Mutational analysis of a nanobody designed against a DUF4249 family protein

The target was a DUF4249 family protein from Bacteroidota, possibly a single domain of it: MKHYLIIFLSCFFISCDPEENDLGPNFIDPNPNDVEIRIKNKTSYLLDSVYINTSGGESLYGNLSLFERSSYSSFRFAYPIFNIKFKVAEKKFSYTPASYDGEEKIANGKYTLEISEIDTSAISFSYFLNED

The starting binder was a nanobody, numbered sequentially rather than by an antibody scheme: QVQLVESGGGLVQAGGSLRLSCAASGYTSNILVIGWFRQAPGKEREGVAAMELSDGEILYADSVKGRFTISRDKGKNTVYLQMDSLKPEDTATYYCAAEVRLSGGGTEYQWGQGTQVTVSS

The two are predicted to dock like this:
Amino acid sequence: MKHYLIIFLSCFFISCDPEENDLGPNFIDPNPNDVEIRIKNKTSYLLDSVYINTSGGESLYGNLSLFERSSYSSFRFAYPIFNIKFKVAEKKFSYTPASYDGEEKIANGKYTLEISEIDTSAISFSYFLNED
Amino acid sequence: QVQLVESGGGLVQAGGSLRLSCAASGYTSNILVIGWFRQAPGKEREGVAAMELSDGEILYADSVKGRFTISRDKGKNTVYLQMDSLKPEDTATYYCAAEVRLSGGGTEYQWGQGTQVTVSS
């Protein structure tokens, strides 16, 4: 993407000191790092079959009780929004982004997806993606 | 490992009160969340109340809000559940449970043996 070249130019503008590896001023090798995401249940419900798909991968996290955090799963990339699915007492909850147009991939690193504010009558929930 | 021992269960009439205690021992510095769950015969285990130890944030199940209070004795690694205005539907085995950090960054719940609470009409 041409946007990534702009990012490298900004790093060069900030005067990141060049290394003797001669990949050019401020050039950074393709980043092998992954986006790591874990789930935290901030609700009073047992979350069953928690699943996400970031377009950069998918993962099944299983069951999560009150305040429980999952292990991290690794993804090639993610956007700030992505597909989320789980069940509460056999009721299915999901969020599927309509599109990723205009979204930029989040930086490689560790994140916690907090699930909160479940309404089992409206079949709705809130979520928030925290950088760790 | 963490060991959790519950006490304080028993038989009480509707409208009464009980206080459950959970003594935690072992590698308690690895505890991230500690709380109470319950399971009635033929039902799934459900969360009742829990506390995140890093910041003291507390959650209650909607069915117990305003009647139950979770608290902690910081000096003794003891967590309490004060149960007031008890109802027959509160009848269950109550478990103390802790979310414990594992090597490698994951967590798991570790559970106590359970204590029976029976609320009669």
């Amino acid at each position: 993407m041409k946007h990534y070249l702009i990012i490298f130019l900004s790093c060069f503008f900030i005067s990141c000191d060049p290394e003797e590896n001669d990949l050019g001023p401020n050039f950074i090798d393709p980043n092998p790092n992954d986006v790591e995401i874990r789930i935290k249940n901030k609700t009073s419900y047992l979350l069953d079959s928690v699943y996400i798909n970031t377009s950069g991968g998918e993962s099944l996290y299983g069951n999560l009780s009150l305040f429980e955090r999952s292990s991290y799963s690794s993804f090639r990339f993610a956007y700030p929004i992505f597909n989320i699915k789980f069940k509460v007492a056999e009721k299915k909850f999901s969020y599927t982004p309509a599109s990723y147009d205009g979204e930029e991939k989040i930086a490689n690193g560790k994140y916690t997806l907090e699930i909160s504010e479940i309404d089992t009558s409206a079949i709705s929930f809130s979520y928030f993606l925290n950088e760790d | 490992q963490v060991q959790l021992v519950e006490s304080g269960g028993g038989l009480v009439q509707a409208g009464g009160s009980l206080r459950l205690s959970c003594a935690a021992s072992g590698y308690t510095s690895n505890i991230l969340v500690i709380g109470w769950f319950r399971q009635a015969p033929g039902k799934e285990r459900e969360g009742v109340a829990a506390m995140e130890l890093s910041d003291g944030e507390i959650l209650y199940a909607d069915s117990v809000k305003g009647r139950f209070t979770i608290s902690r004795d910081k000096g003794k690694n003891t967590v309490y559940l004060q149960m007031d205005s008890l109802k027959p539907e509160d009848t269950a085995t109550y478990y103390c449970a802790a979310e414990v950090r594992l090597s490698g960054g994951g967590t798991e719940y570790q559970w106590g043996q359970g204590t029976q609470v029976t609320v009669s009409s």

All structures and outcomes described here were predicted by computer, and real binding may differ.

1. With Y109F, the nanobody was predicted to match the parent sequence, here the starting design, as a binder. In CDR3, Y109 had packed against target S65 and E68 and hydrogen-bonded to the backbone of target L66. Phenylalanine, lacking the hydroxyl, kept only the E68 contact, which suggested that the hydrogen bond contributed little. The mutation was not retained.

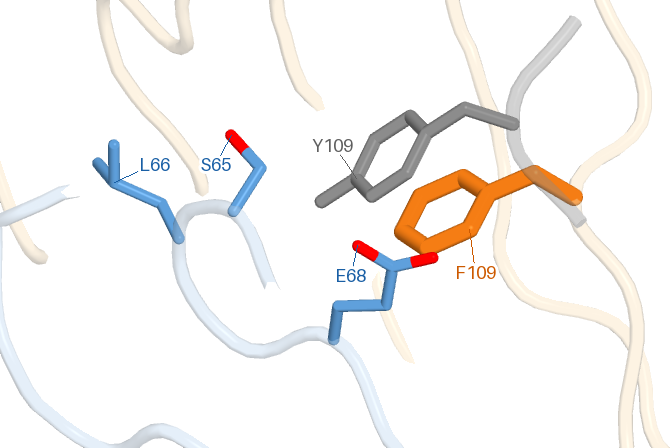
Y109F beside target S65, L66 and E68, with the old side chain in gray, the new one in orange and target residues in blue. Here and below, any dashes link polar atoms that lie close in one sampled model; the description keeps to bonds found in a majority of the models.

2. With L59V, E99D and Y109F included, the binder was expected to underperform the parent sequence. L59 in CDR2 had rested against target K42, T43, L66 and F67, while E99 in CDR3 had packed on target E68 and R69 and hydrogen-bonded to the R69 backbone. No reliable binding mode emerged, and the set was discarded. Since Y109F alone had been neutral, the shorter side chains at 59 and 99 were the likelier causes.

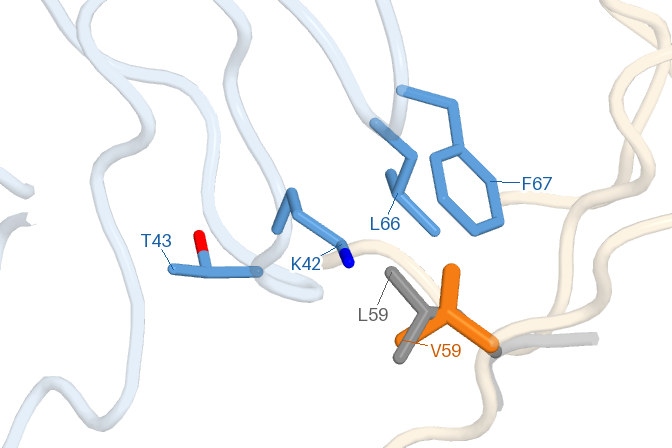
L59V with target K42, T43, L66 and F67.

3. The G106Y and Y109R mutant looked like an improvement in predicted binding. In CDR3, G106 had grazed target S71, whereas Y106 lightly touched target Y72. R109 packed on target E68 but lost the tyrosine's contacts with S65 and L66. Elsewhere, the backbone of binder G105 gained a hydrogen bond to target R38, and binder A50 lost contact with L66. Arginine may have suited the acidic E68, although no salt bridge appeared and neither mutation was isolated. This variant became the parent sequence.

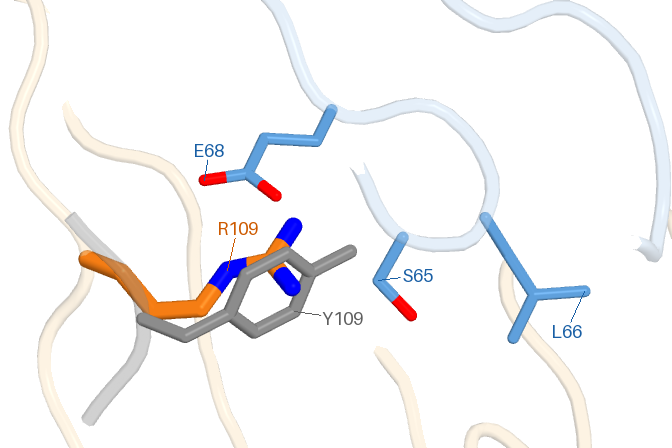
Y109R with target S65, L66 and E68.

4. Introducing E57K, G105P and R109E gave a much weaker predicted binder, which could not be placed reliably on the target. E57 in CDR2 had formed a salt bridge with target K42 and packed on F67, G105 had bonded to target R38 through its backbone, and R109 had lain against target E68. Both charge reversals risked repulsion, while proline restricts the backbone and removes its amide hydrogen. Any of these could have contributed, and none was kept.

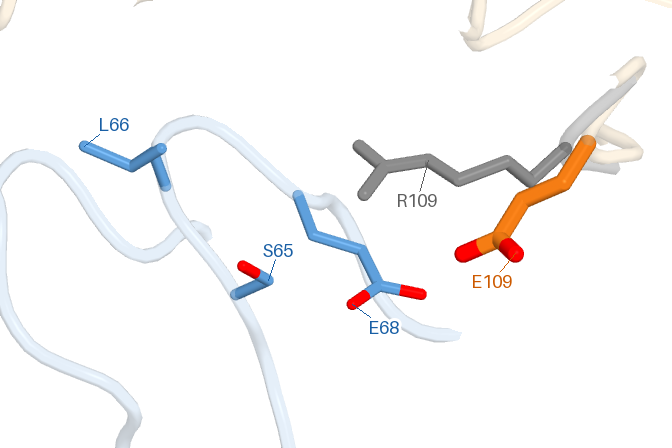
R109E, superimposed on the parent's pose, with target S65, L66 and E68.

5. In mutant Y106V, predicted target binding was diminished. The tyrosine had only brushed target Y72, but valine made no persistent contact at all, and binder E57 also lost its packing on target F67. The aromatic ring apparently mattered more than its slight contact implied, perhaps through its reach or its effect on loop shape. Y106 stayed.

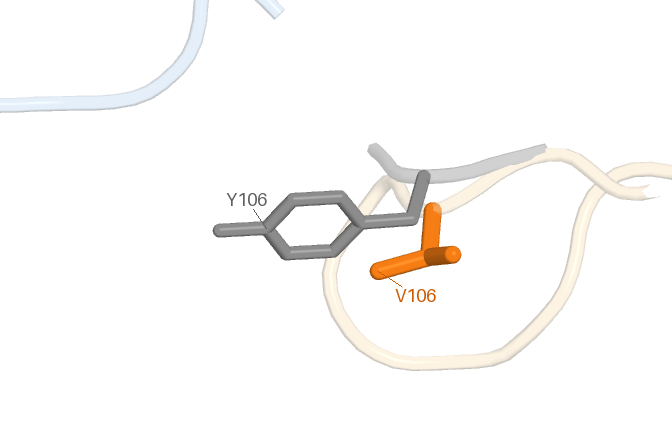
Y106V, with the previous binder superimposed on the new pose and no target residue close enough to draw.

6. Against the target, the I58W and E99D variant was predicted to perform worse than the parent sequence. I58 in CDR2 had lain at the margin of target F67, whereas E99 had engaged target R69 through packing, a backbone hydrogen bond and a salt bridge. The variant had no well-defined pose and was dropped. Aspartate keeps the charge but shortens the reach, a possible explanation shared with round 2, although the bulky tryptophan could also have been responsible.

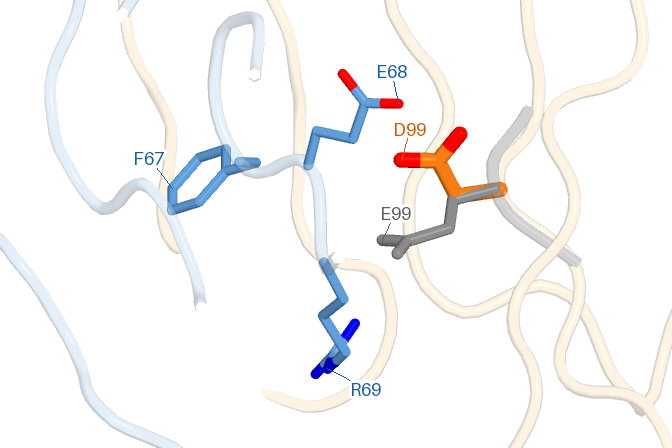
E99D, superimposed on the parent's pose, with target F67, E68 and R69.

7. When I34V, L59A and G105N were introduced, the parent sequence was outperformed as a predicted binder. Position 34 in CDR1 made no lasting target contact with either residue. L59 had packed on target K42, T43 and F67, whereas A59 lay against S44, L66 and F67, and binder A50 regained L66. N105 preserved the backbone hydrogen bond to target R38 and added packing on target D132. Alanine may have let CDR2 settle more closely around L66, but the individual contributions were not separated. All three mutations were carried forward.

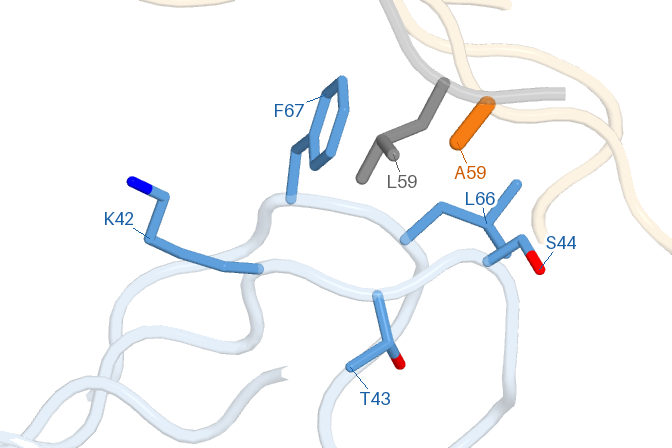
L59A with target K42, T43, S44, L66 and F67.

8. With G104L included, the binder was expected to fall far short of the parent sequence. G104 in CDR3 had only skimmed target K110, and the leucine variant found no dependable pose. So slight a contact did not explain the loss. Glycine may have permitted a backbone conformation, or a close approach, that a large side chain could not. The glycine was kept.

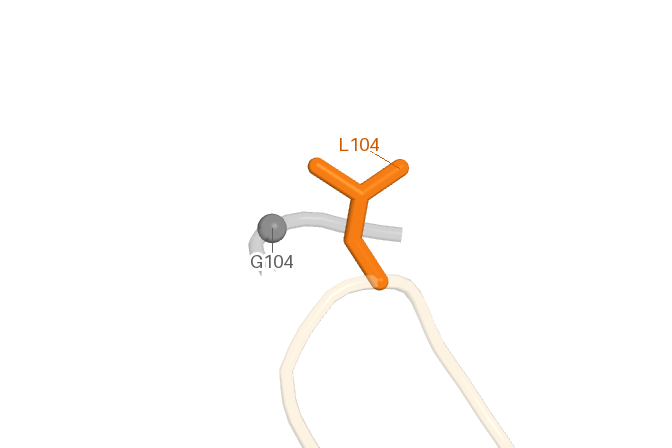
G104L, with no target residue close enough to draw.

9. The V33W, A50F and E52A mutant looked like a large step backward in predicted binding. V33 in CDR1 and A50 and E52 in CDR2 had all packed on target F67, with A50 also touching L66 and E52 forming a salt bridge with target K40. The variant's placement was uncertain, and it was rejected. The added aromatic rings plausibly crowded F67, while alanine at 52 could not pair with the lysine.

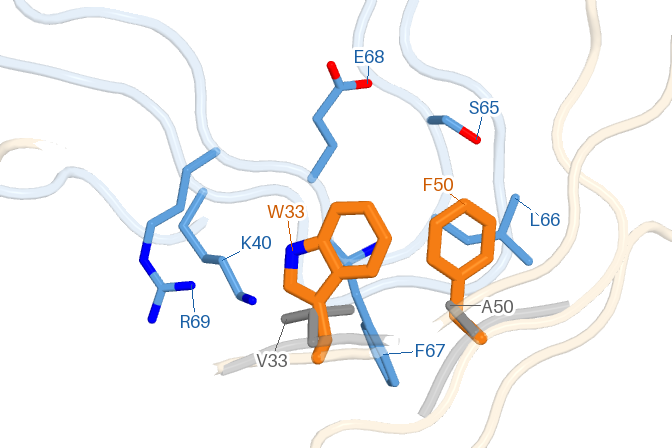
A50F and V33W, superimposed on the parent's pose, with target K40, S65, L66, F67, E68 and R69.

10. Substituting N105L and Y106L left a much weaker predicted binder. L105 retained the backbone hydrogen bond to target R38, an interaction that needs no particular side chain, but packed on target K110 instead of D132. Y106 had by now packed against target Y72 and K110, whereas L106 held no stable contact. As in round 5, an aliphatic residue seemed a poor replacement for the ring, although losing the polar asparagine may also have mattered. Neither mutation was adopted.

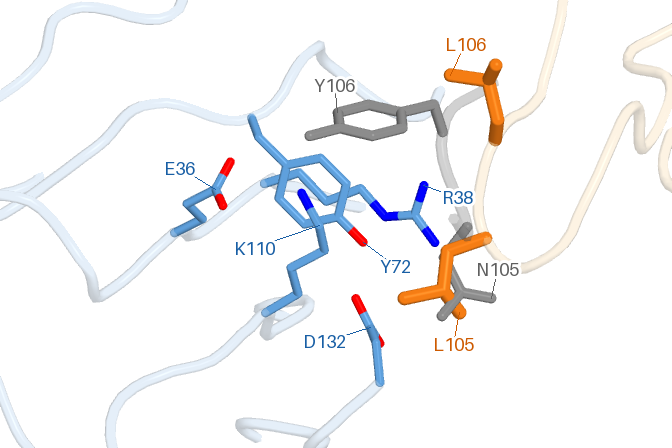
N105L and Y106L with target E36, R38, Y72, K110 and D132.

11. In mutant L32R, predicted target binding was greatly diminished. L32 in CDR1 had made only glancing contact with target R69, and the arginine variant gave no credible complex. A positive charge beside R69 may have been repelled, or leucine may have been needed to support the binder's own loops. The parent sequence was unchanged.

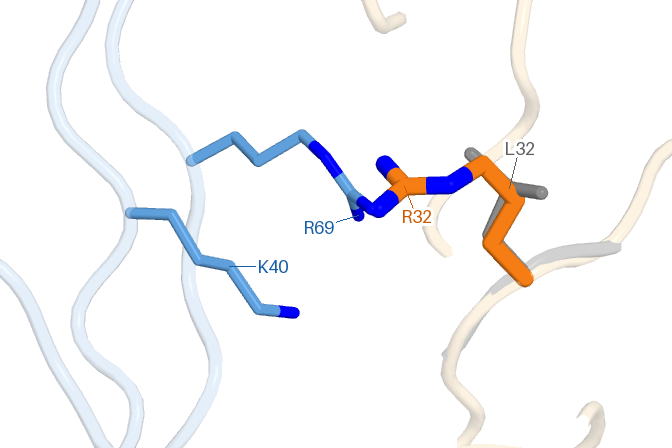
L32R, superimposed on the parent's pose, with target K40 and R69.

12. Against the target, the L32M, M51L and Y106I variant was predicted to perform far worse than the parent sequence. L32 and M51, the latter in CDR2, had been peripheral to target R69 and F67 respectively, whereas Y106 had packed on target Y72 and K110. No binding mode was resolved, and the variant was set aside. Loss of the tyrosine ring fitted the earlier rounds, but the two conservative mutations could not be excluded as causes.

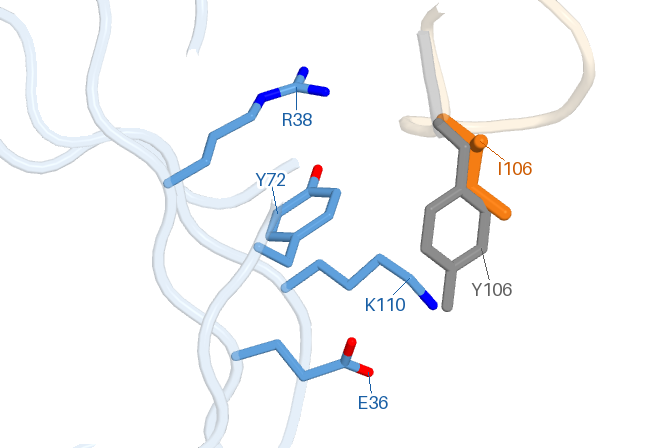
Y106I, superimposed on the parent's pose, with target E36, R38, Y72 and K110.

13. With V33G, A50P and T107M in place, the parent sequence remained by far the better predicted binder. V33 and A50 had packed around target F67, A50 also meeting L66, and T107 in CDR3 had lightly touched target R38 and R69. The variant lacked a trustworthy pose and was not kept. Glycine removed a hydrophobic side chain, and proline may have distorted the strand at position 50. Together with round 9, this suggested a close fit around F67, although neither position was varied alone.

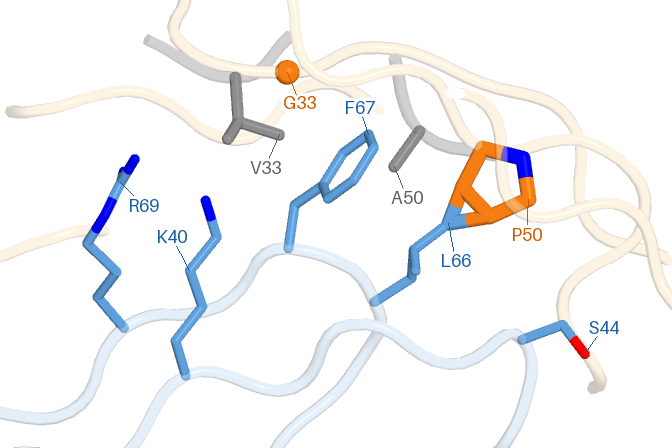
A50P and V33G with target K40, S44, L66, F67 and R69.

14. With L32Y, E57S and G104R included, the binder was expected to underperform the parent sequence severely. E57 had packed on target F67, while L32 and G104 had just reached target R69 and K110 respectively. No convincing complex was obtained, and the mutations were discarded. Serine offered less packing surface and no negative charge, and arginine brought bulk and like charge toward K110. Positions 32 and 104 had each also been sensitive when mutated alone.

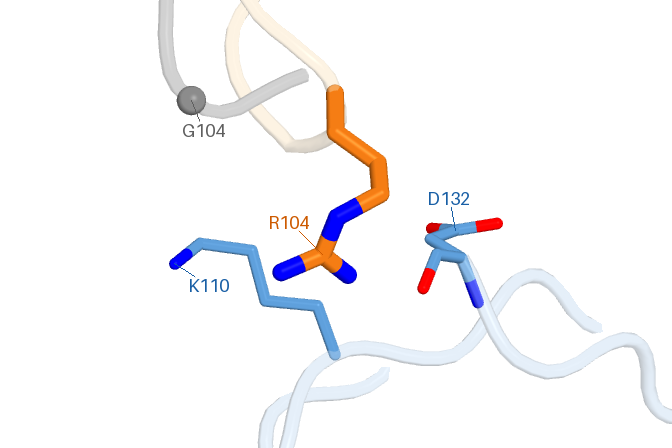
G104R, superimposed on the parent's pose, with target K110 and D132.

15. The L32V and Y106I mutant looked like a substantial setback in predicted binding, with no settled position on the target. It shortened the residue bordering target R69 and again removed the ring that had packed on target Y72 and K110. Every variant altered at position 32 had fared poorly, whether the replacement was charged, aromatic or aliphatic, so leucine's shape may have mattered more than charge alone. Y106I confounded that inference here, and both parental residues were retained.

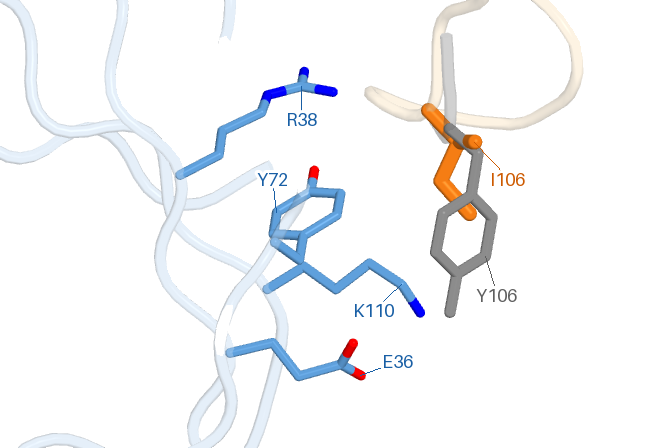
Y106I, superimposed on the parent's pose, with target E36, R38, Y72 and K110.

16. Introducing M51W produced a stronger predicted binder. Tryptophan, like methionine before it, made only marginal contact with target F67. The gains lay elsewhere in CDR2, where binder D55 and E57 each formed a salt bridge with target K42. The larger side chain therefore seemed to act indirectly, perhaps by bracing the loop so that its acidic residues faced the lysine. This variant became the parent sequence.

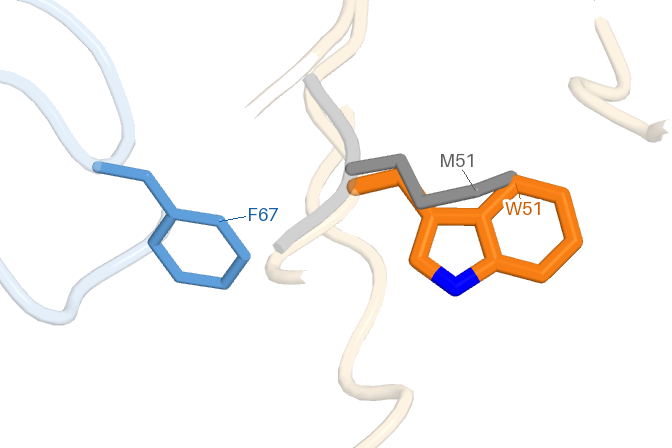
M51W with target F67.

17. In the mutant carrying E52A and E57F, predicted target binding was sharply diminished. E52 had formed a salt bridge with target K40 and packed on K42 and F67, while E57 had paired with K42 and also packed on F67. The variant could not be positioned with confidence and was rejected. Removing both carboxylates probably left the lysines poorly compensated, and a phenyl ring near F67 did not make up the deficit.

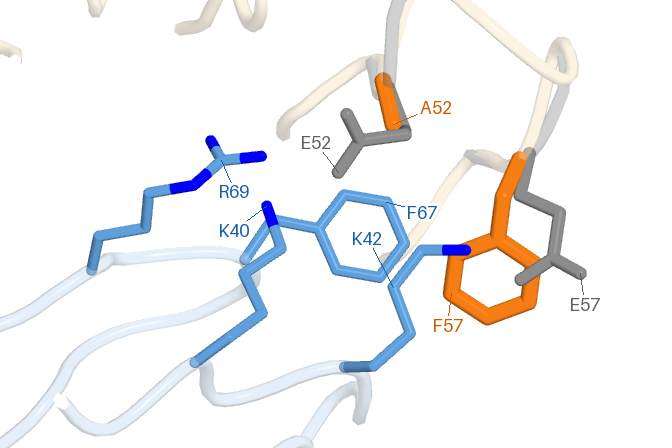
E57F and E52A, superimposed on the parent's pose, with target K40, K42, F67 and R69.

18. Against the target, the E99P variant was predicted to perform far worse than the parent sequence. E99 had packed against target R69 and formed a salt bridge with it, and no reliable pose remained with proline. Proline lacks both the charge and the reach of glutamate and may also have distorted the base of CDR3. The glutamate was retained.

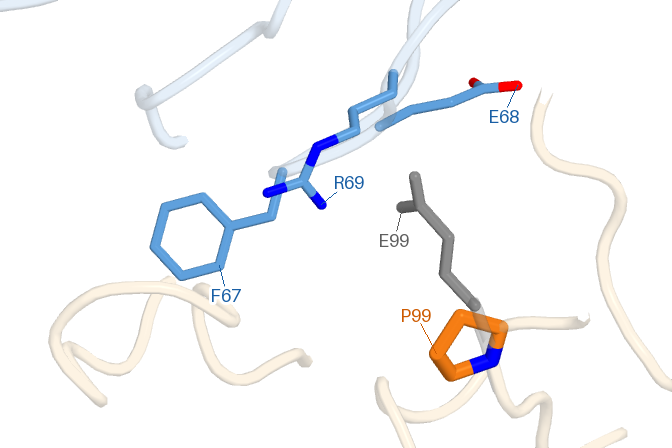
E99P, superimposed on the parent's pose, with target F67, E68 and R69.

The best design came from round 16 and carried I34V, M51W, L59A, G105N, G106Y and Y109R. It was predicted to bind far better than the starting nanobody, with a confidently modelled interface.

Its sequence was: QVQLVESGGGLVQAGGSLRLSCAASGYTSNILVVGWFRQAPGKEREGVAAWELSDGEIAYADSVKGRFTISRDKGKNTVYLQMDSLKPEDTATYYCAAEVRLSGNYTERQWGQGTQVTVSS

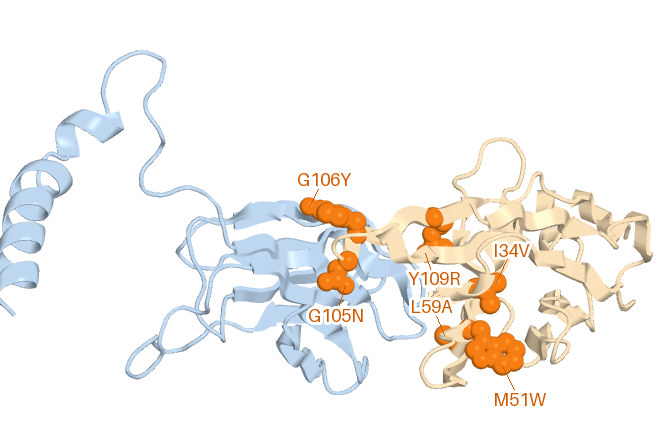
The whole final complex, with the target in pale blue, the binder in pale orange and side chains that differ from the start as orange spheres.

Overall, the predictions favored compact hydrophobic side chains around target F67 and L66, supplied by binder V33, A50 and A59, with framework F37 resting on target S65. They also favored acidic partners for the neighboring basic residues: binder E52 for target K40, D55 and E57 for K42, and the full length of E99 for R69. Tryptophan at binder position 51 appeared to support the K42 pairing indirectly. In CDR3, the preferred arrangement placed an aromatic Y106 against target Y72 and K110, with N105 packing on target D132 and bonding to R38 through its backbone. The tyrosine hydroxyl at position 109 appeared dispensable.

The predictions disfavored removing or reversing the acidic residues, crowding or stripping the contacts at 33 and 50, placing aliphatic residues at 106, and introducing proline at 50, 99 or 105, although much of this evidence came from combined mutations. They also favored leaving binder L32 and G104 intact, since single mutations at both were costly despite their slight contact with the target.